# Shaping a nanobody against a mycobacterial thioesterase domain

The target is a thioesterase domain-containing protein from Mycobacteriales, and the sequence shown may be just one domain of it. The binding site spans helices, neighbouring strands and loops, with both nonpolar and charged side chains.

Target sequence: MTADIFELFELIGYRDAPGSDDEAVVELPVARHVVNTNGGLQGGLLATLVDTAAGKLAMRQLPPGHSVVTSDLNLRYLRPVTAGAARAVARLVHSGKRSMVIQVEIFTVPDNDLAVVASVSFAKIRVKEAAT

Starting nanobody (VHH): QVQLQESGGGLVQPGGSLRLSCAASGFLSLVDYFYWVRQAPGEGREWVSVINGDNGKKYYADSVKGRFTIARDNVKNTLYLLMDSLKSDDTAVYYCAALSPLPFLGGDFAHWGQGTQVTVSS

Modelled complex:
């Protein structure tokens, strides 16, 4: 019971990829343990890829001591990702006092076909940790 | 999993210096921020300094600007806090923390070390 979410993400295969100041990029390679019976990346794992890329970008917008929690995540799955990797690219749409909206697109690697379009809304929070 | 271990605390006179270290191990790929956080007796935790693991940008709380320096050795996966011109107000347990923005179903995840005591006393 000592495994944590980072160990799970490592096992699944999520990884950072180079982006820009305005884009956060995270990838999920296609592998046997993350595909459905048709050989495409499992849809829930693609939703997690979206959330992770969006969260990464959202954190860049915040001063120290702040973080985000997901309040809404909406995706449309346009085509399967069956080889190579899924590459999620996050861009800021809006940052308000207590919330953010981030658009995420997933492309196939290496063919660069659009596979998912998504929108993620965050609530801004303070970083908190139990003192004990 | 991510594991953090602080060291380098101790007793020092006002005006003195210390260097804290935090050895990090485990899966660090998605960790975006490394924090130094302190807790004085009877107080809540307060962040002291932060470094962004992606771009290296550094942040300091107003109370320590100009006196403390954060640094990270990516080869050794070690975080440092160089503390100069120490004051009695700096007395606290100092923790390092690793923060990742995994906001799906509950926001980010933080890993904490066990802390190292810094005491500034005449």

Every structure and outcome here reflects a computed picture of the interface, and none comes from an experiment. Residues are numbered sequentially along each chain, not by an antibody scheme. All mutations are in the nanobody, and each variant is built from and compared with the best design so far, called the current lead.

## CDR1 and CDR3 beside the target's helices and strands

What happens on changing tyrosine 33 to phenylalanine in CDR1?

Prediction: The variant is a better predicted binder and becomes the current lead. Tyr33 rests against target Met59 and hydrogen-bonds to its backbone. Phe33 keeps the packing without the bond, which suggests that the ring matters more here than the hydroxyl.

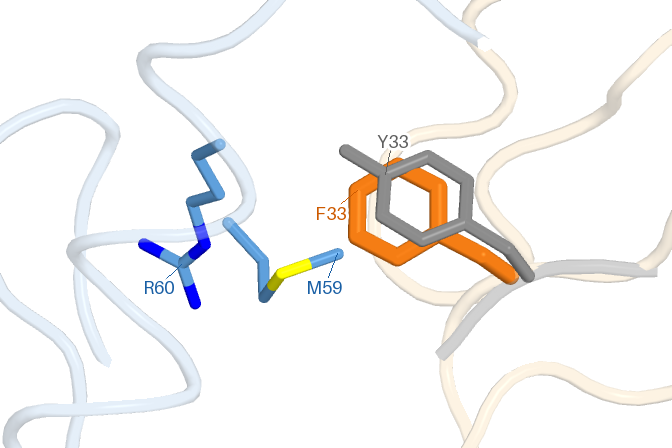
Tyrosine 33 to phenylalanine beside target Met59 and Arg60, with the old side chain gray, the new one orange and target residues blue. Only one of the repeated predictions is pictured each time, with dashes for its possible hydrogen bonds; some don't hold up in repeat predictions, and the text doesn't count them.

How does the design fare with three CDR3 mutations: leucine 99 to glycine, glycine 107 to alanine and histidine 111 to isoleucine?

Prediction: It is a much poorer predicted binder, with no reliable placement on the target. In the current lead, Leu99 contacts target Met59 and Val127, His111 contacts target Phe6, and Gly107 only grazes the surface. Removing the leucine side chain plausibly costs nonpolar packing, but no single mutation can be blamed.

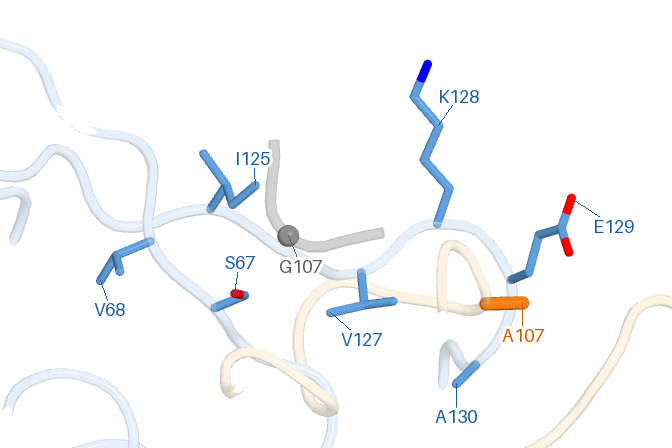
Glycine 107 to alanine, overlaid on the earlier design's pose, near target Ser67, Val68, Ile125 and Val127.

What follows from serine 29 to lysine in CDR1 together with proline 103 to phenylalanine in CDR3?

Prediction: A far poorer predicted binder results, and its position is uncertain. Ser29 makes little contact, whereas Pro103 nestles against target Gly55, Val68, Val69 and Phe122. Phenylalanine may be too large there and lacks proline's backbone restraint, though the lysine could also contribute.

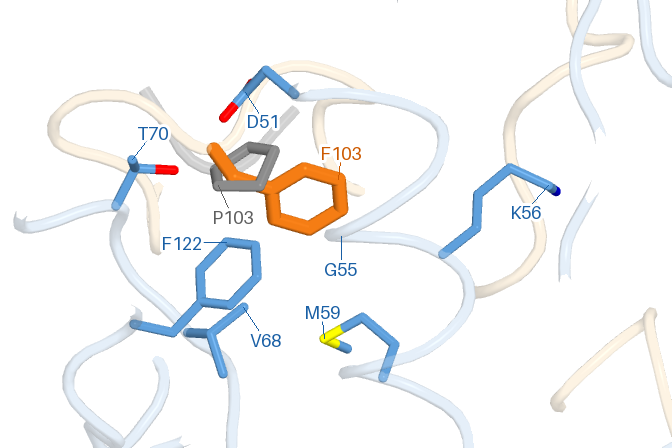
Proline 103 to phenylalanine among target Gly55, Val68, Thr70 and Phe122.

What does glycine 107 to leucine do by itself?

Prediction: It gives a poorer predicted binder. Gly107 skims target Ser67, Val68, Ile125 and Val127, yet the larger leucine finds no lasting contact. Meanwhile, binder Phe27 loses target Phe6, and binder Leu99 loses target Val127. Added bulk or reduced flexibility may disturb how the loops sit.

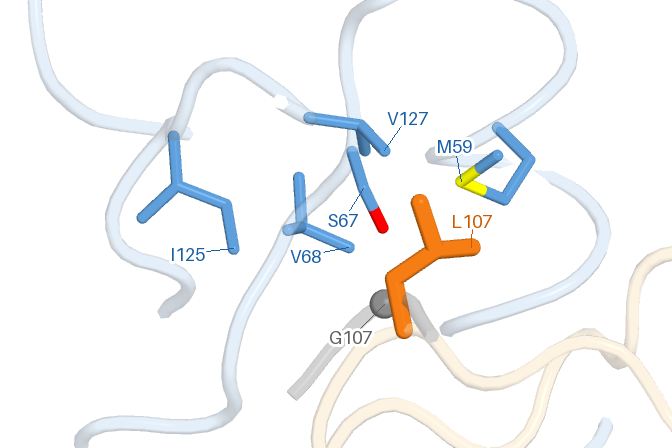
Glycine 107 to leucine near target Ser67, Val68, Ile125 and Val127.

## Across the three binding loops

Suppose tyrosine 59 to lysine in CDR2 is combined with leucine 102 to valine and glycine 106 to alanine in CDR3. What is the outcome?

Prediction: The combination is a much poorer predicted binder and has no convincing bound arrangement. Binder Tyr59 normally lies against target Pro64, Leu102 meets target Ile5, Phe6 and Phe9, and Gly106 brushes target Val68, Val69 and Ile125. Lost packing and a crowded loop are both possible causes.

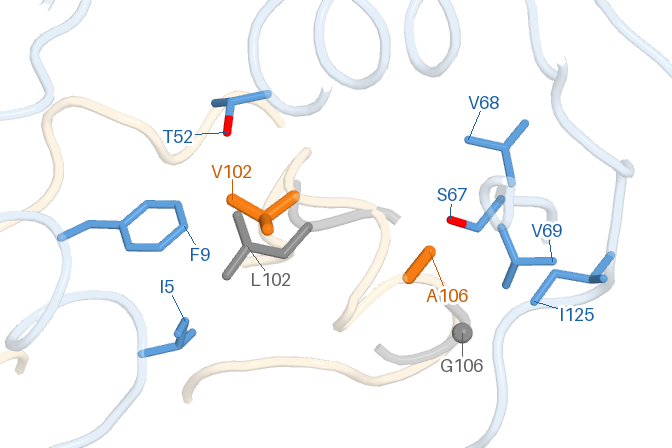
Leucine 102 to valine and glycine 106 to alanine, with target Ile5, Phe9, Val68, Val69 and Ile125.

What is the effect of leucine 30 to glutamate in CDR1?

Prediction: This variant is a far poorer predicted binder and cannot be placed with confidence. Leu30 packs against target Phe9 and Arg15, and its backbone hydrogen-bonds to target Lys56. Despite those positive neighbours, glutamate seems ill suited, probably because burying a charge beside an aromatic ring is costly.

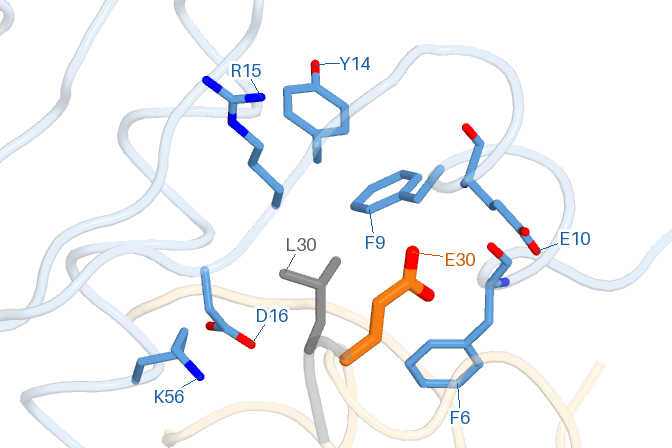
Leucine 30 to glutamate, overlaid on the earlier design's pose, near target Phe9, Arg15 and Lys56.

How do aspartate 32 to glutamate and tyrosine 35 to leucine, both in CDR1, act together?

Prediction: They make a much poorer predicted binder, without a dependable pose. Asp32 forms a salt bridge with target Lys56 while lying near the like-charged target Asp16, and Tyr35 hydrogen-bonds to the backbone of target Gly65. A leucine side chain cannot make that bond, and glutamate moves the charge outward, so either could matter.

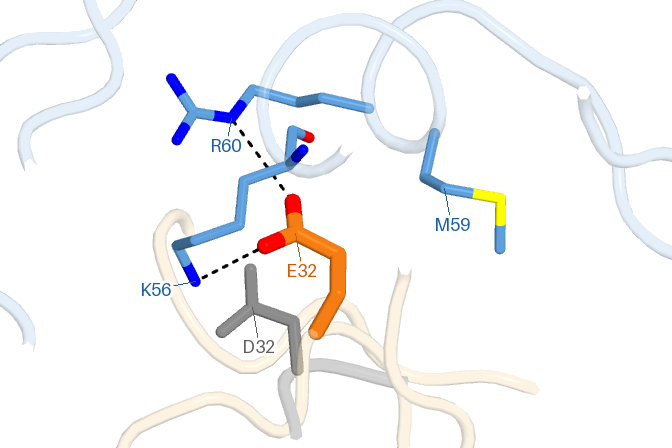
Aspartate 32 to glutamate beside target Lys56, Met59 and Arg60.

What if tyrosine 59 to lysine is paired with glycine 106 to arginine?

Prediction: The pair yields a far poorer predicted binder whose placement is unresolved. Lysine removes the ring that meets target Pro64, and arginine puts a long, charged side chain near nonpolar target Val68, Val69 and Ile125. Both variants that carry Lys59 also alter Gly106, so the two effects cannot be separated.

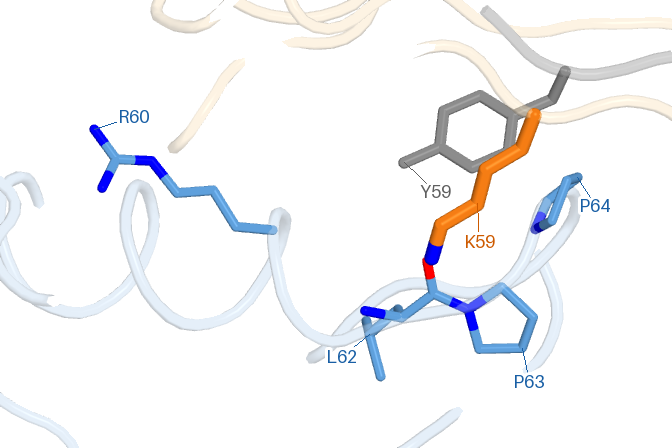
Tyrosine 59 to lysine near target Arg60, Leu62, Pro63 and Pro64.

## Around target Phe6, Phe9 and Lys56

Where do leucine 30 to tyrosine and tyrosine 35 to aspartate leave the design?

Prediction: It becomes a much poorer predicted binder, with no clear pose. Tyrosine may not fit the space Leu30 occupies by target Phe9 and Arg15, and aspartate is unlikely to reproduce the bond from Tyr35 to target Gly65. Their separate shares are unknown.

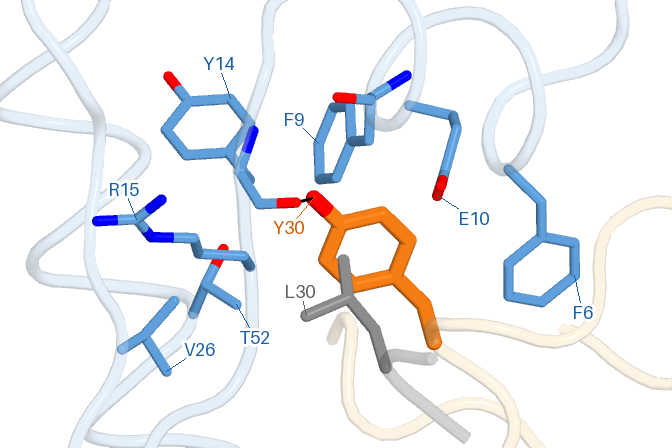
Leucine 30 to tyrosine among target Phe6, Phe9, Tyr14 and Arg15.

What about leucine 30 to alanine alone?

Prediction: The alanine variant is a far poorer predicted binder and lacks a trustworthy pose. It removes most of the side chain that meets target Phe9 and Arg15 without adding charge. Taken with the glutamate result, this suggests that leucine's nonpolar bulk is itself important.

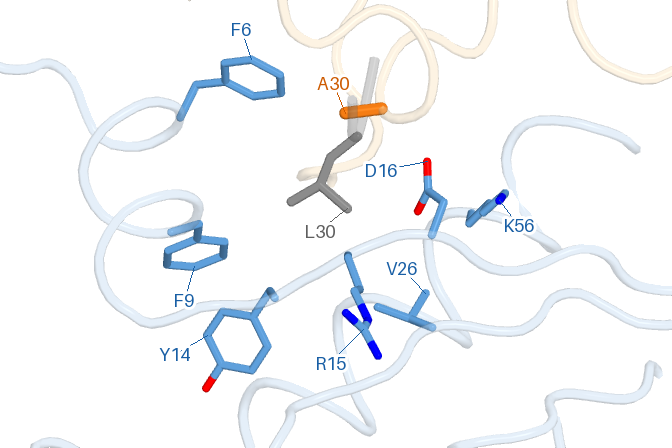
Leucine 30 to alanine near target Phe6, Phe9, Tyr14 and Arg15.

How does leucine 102 to valine behave on its own?

Prediction: It is a comparable predicted binder, and the current lead stays. Val102 keeps target Phe9 but gives up target Ile5 and Phe6, so those contacts appear dispensable at this position. The earlier triple mutation containing Val102 therefore probably suffers from its changes at binder positions 59 or 106, or from the combination.

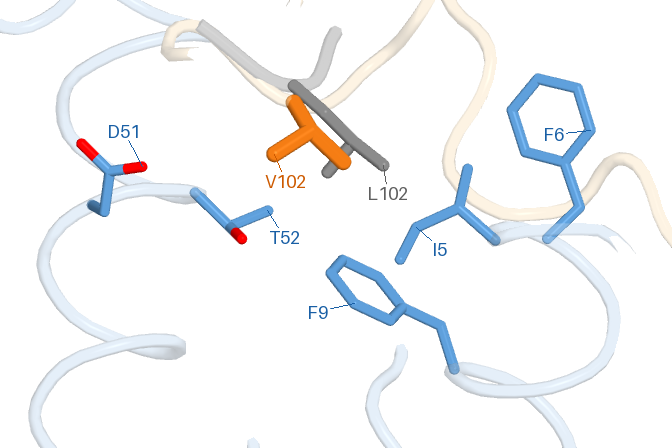
Leucine 102 to valine beside target Ile5, Phe6 and Phe9.

What comes of phenylalanine 27 to glutamate in CDR1?

Prediction: The result is a much poorer predicted binder with no well-defined position. Phe27 lies against target Phe6 and Glu10. Glutamate removes the aromatic contact and brings a negative charge toward another, and both effects are likely unfavorable.

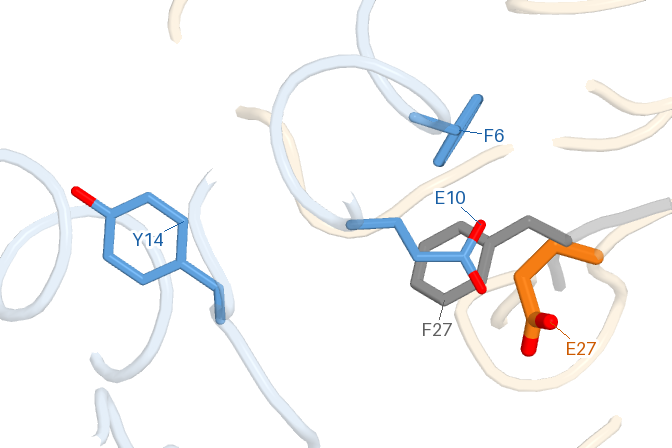
Phenylalanine 27 to glutamate near target Phe6, Glu10 and Tyr14.

What does aspartate 32 to glutamate do without a partner mutation?

Prediction: This is a poorer predicted binder. Glu32 still touches target Lys56, but its salt bridge moves to target Arg60, and binder Val31 loses contact with target Phe6. The longer side chain may nudge CDR1 out of place. The setback is smaller than with Leu35 added, implying that replacing Tyr35 carries its own cost.

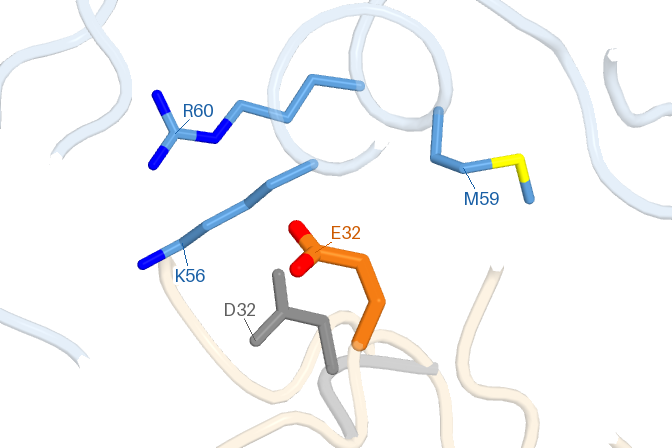
Aspartate 32 to glutamate with target Lys56, Met59 and Arg60.

How does the design respond to proline 101 to leucine in CDR3?

Prediction: It is a far poorer predicted binder, and no pose is reliable. Pro101 rests on target Phe6. Leucine is also nonpolar, so the trouble may lie in its greater size or in a change of loop shape.

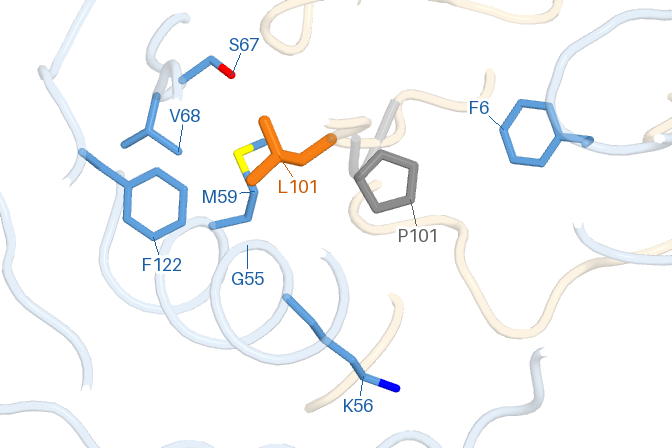
Proline 101 to leucine among target Phe6, Met59, Ser67 and Val68.

What happens with serine 29 to proline in CDR1 plus alanine 110 to tyrosine in CDR3?

Prediction: A better predicted binder emerges, and both mutations join Phe33 in the current lead. Ser29 scarcely reaches target Tyr14 and Asp16, whereas Pro29 packs against target Phe6. Tyr110 keeps alanine's contact with target Phe6 and adds target Ile5.

Nearby, binder Leu28 gains target Phe6 as Phe27 loses it, Leu30 reaches target Tyr14, and the Val2 backbone hydrogen-bonds to target Asp4. Fuller coverage of this nonpolar patch may explain the gain, though neither mutation can be credited alone.

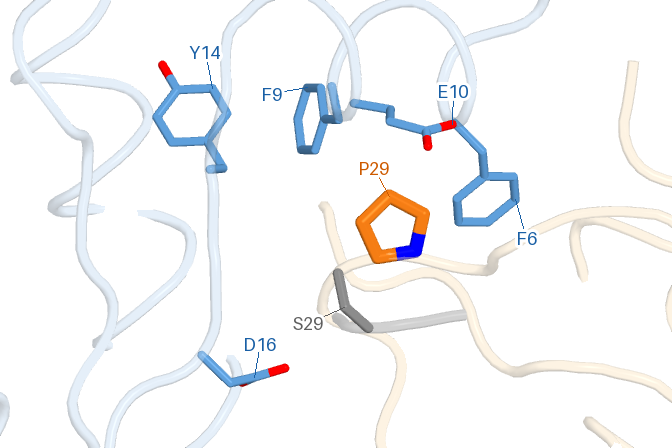
Serine 29 to proline near target Phe6, Phe9, Tyr14 and Asp16.

## Around target Met59, Arg60 and Val127

What is the joint effect of aspartate 32 to histidine in CDR1, with leucine 99 to phenylalanine and proline 101 to threonine in CDR3?

Prediction: The variant is a much better predicted binder, and all three mutations are carried forward. His32 packs against target Met59, giving up the salt bridge to target Lys56 but also the like-charge approach to target Asp16. Phe99 retains leucine's contacts with target Met59, Ser67 and Val127. Thr101 leaves target Phe6 for Met59 and hydrogen-bonds to target Ser67, which the leucine side chain tried there cannot do.

The whole pose shifts. Binder Phe27 gains target Phe6, Phe9 and Tyr14, while Leu28 loses target Phe6 and binder Gln1 and Val2 lose their backbone hydrogen bonds. Closer enclosure of target Met59 is a plausible reason for the gain, but the credit belongs to the set.

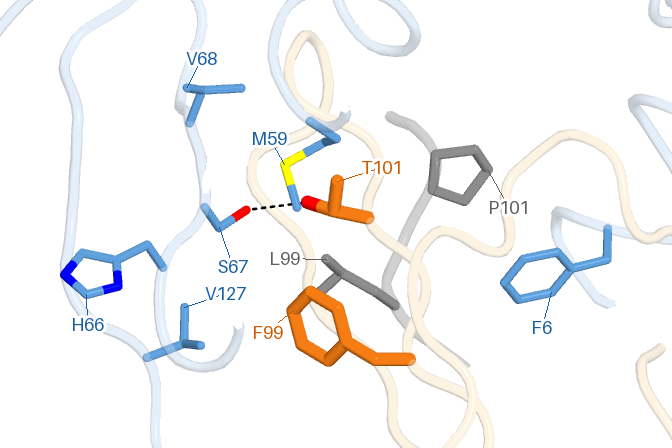
Leucine 99 to phenylalanine and proline 101 to threonine, with target Phe6, Met59, Ser67 and Val127.

In CDR2, what do aspartate 54 to asparagine and tyrosine 59 to asparagine produce?

Prediction: They produce a poorer predicted binder. Asn54 still touches target Arg60 and hydrogen-bonds to the backbone of target Lys56, but aspartate's salt bridge to Arg60 is gone. Asn59 holds no steady contact where tyrosine covers target Pro63 and Pro64, and framework Trp47 loses target Ala131. New contacts from binder Val2 to target Phe6 and from His32 to target Lys56 apparently do not compensate.

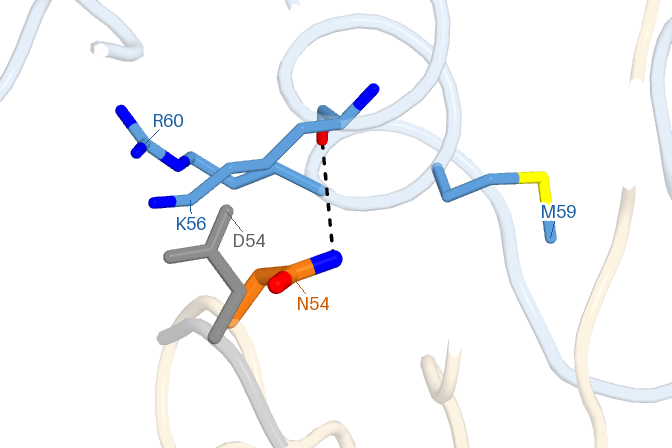
Aspartate 54 to asparagine beside target Lys56, Met59 and Arg60.

What results from aspartate 108 to valine in CDR3?

Prediction: The variant is about as good a predicted binder as the current lead, which is retained. Asp108 leans on target Val127, while Val108 only brushes target Ser67 and Val127, and framework Trp47 gains packing against target Thr132. The charge at position 108 seems to matter little.

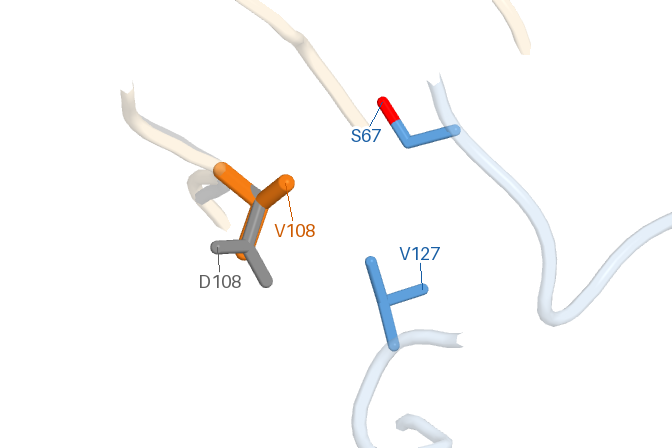
Aspartate 108 to valine near target Ser67 and Val127.

## The interface as a whole

The best design carries Pro29, His32, Phe33, Phe99, Thr101 and Tyr110. It is a much better predicted binder than the starting nanobody, and its interface is modelled with confidence.

Final sequence: QVQLQESGGGLVQPGGSLRLSCAASGFLPLVHFFYWVRQAPGEGREWVSVINGDNGKKYYADSVKGRFTIARDNVKNTLYLLMDSLKSDDTAVYYCAAFSTLPFLGGDFYHWGQGTQVTVSS

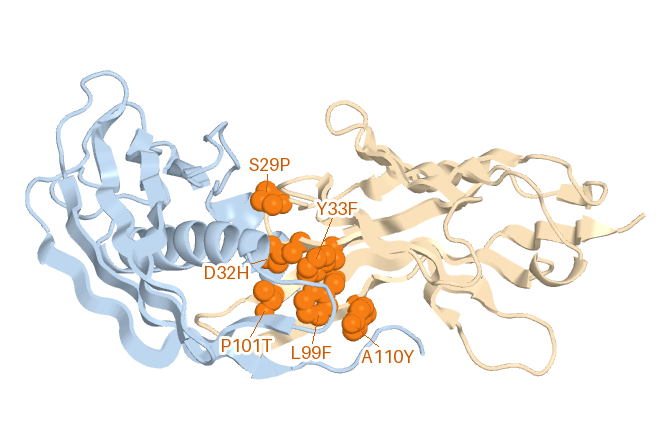
The final complex, with the target pale blue, the binder pale orange and side chains that differ from the start as orange spheres.

The predictions favor nonpolar coverage of two target regions. At the aromatic patch around target Phe6 and Phe9, single mutations point to a ring at binder position 27 and a leucine-sized nonpolar side chain at 30, while 102 accepts leucine or valine. Around target Met59, they favor Phe33 and, as a group, His32, Phe99 and the small, hydrogen-bonding Thr101.

Evidence elsewhere comes mostly from combined mutations. It supports keeping an acidic residue at binder position 54 opposite target Arg60, an aromatic ring at 59 over target Pro63 and Pro64, and binder Tyr35 and Pro103. Pro29 and Tyr110 are favored as a pair, although in the final pose they meet target Asp16 and the target's C-terminal tail, respectively.

The predictions argue against negative charge at binder positions 27 and 30, shrinking Leu30, lengthening the acid at 32, and leucine at 101 or 107. Every variant that replaces Gly106 or Gly107 is a poorer predicted binder, so keeping both glycines is the cautious choice.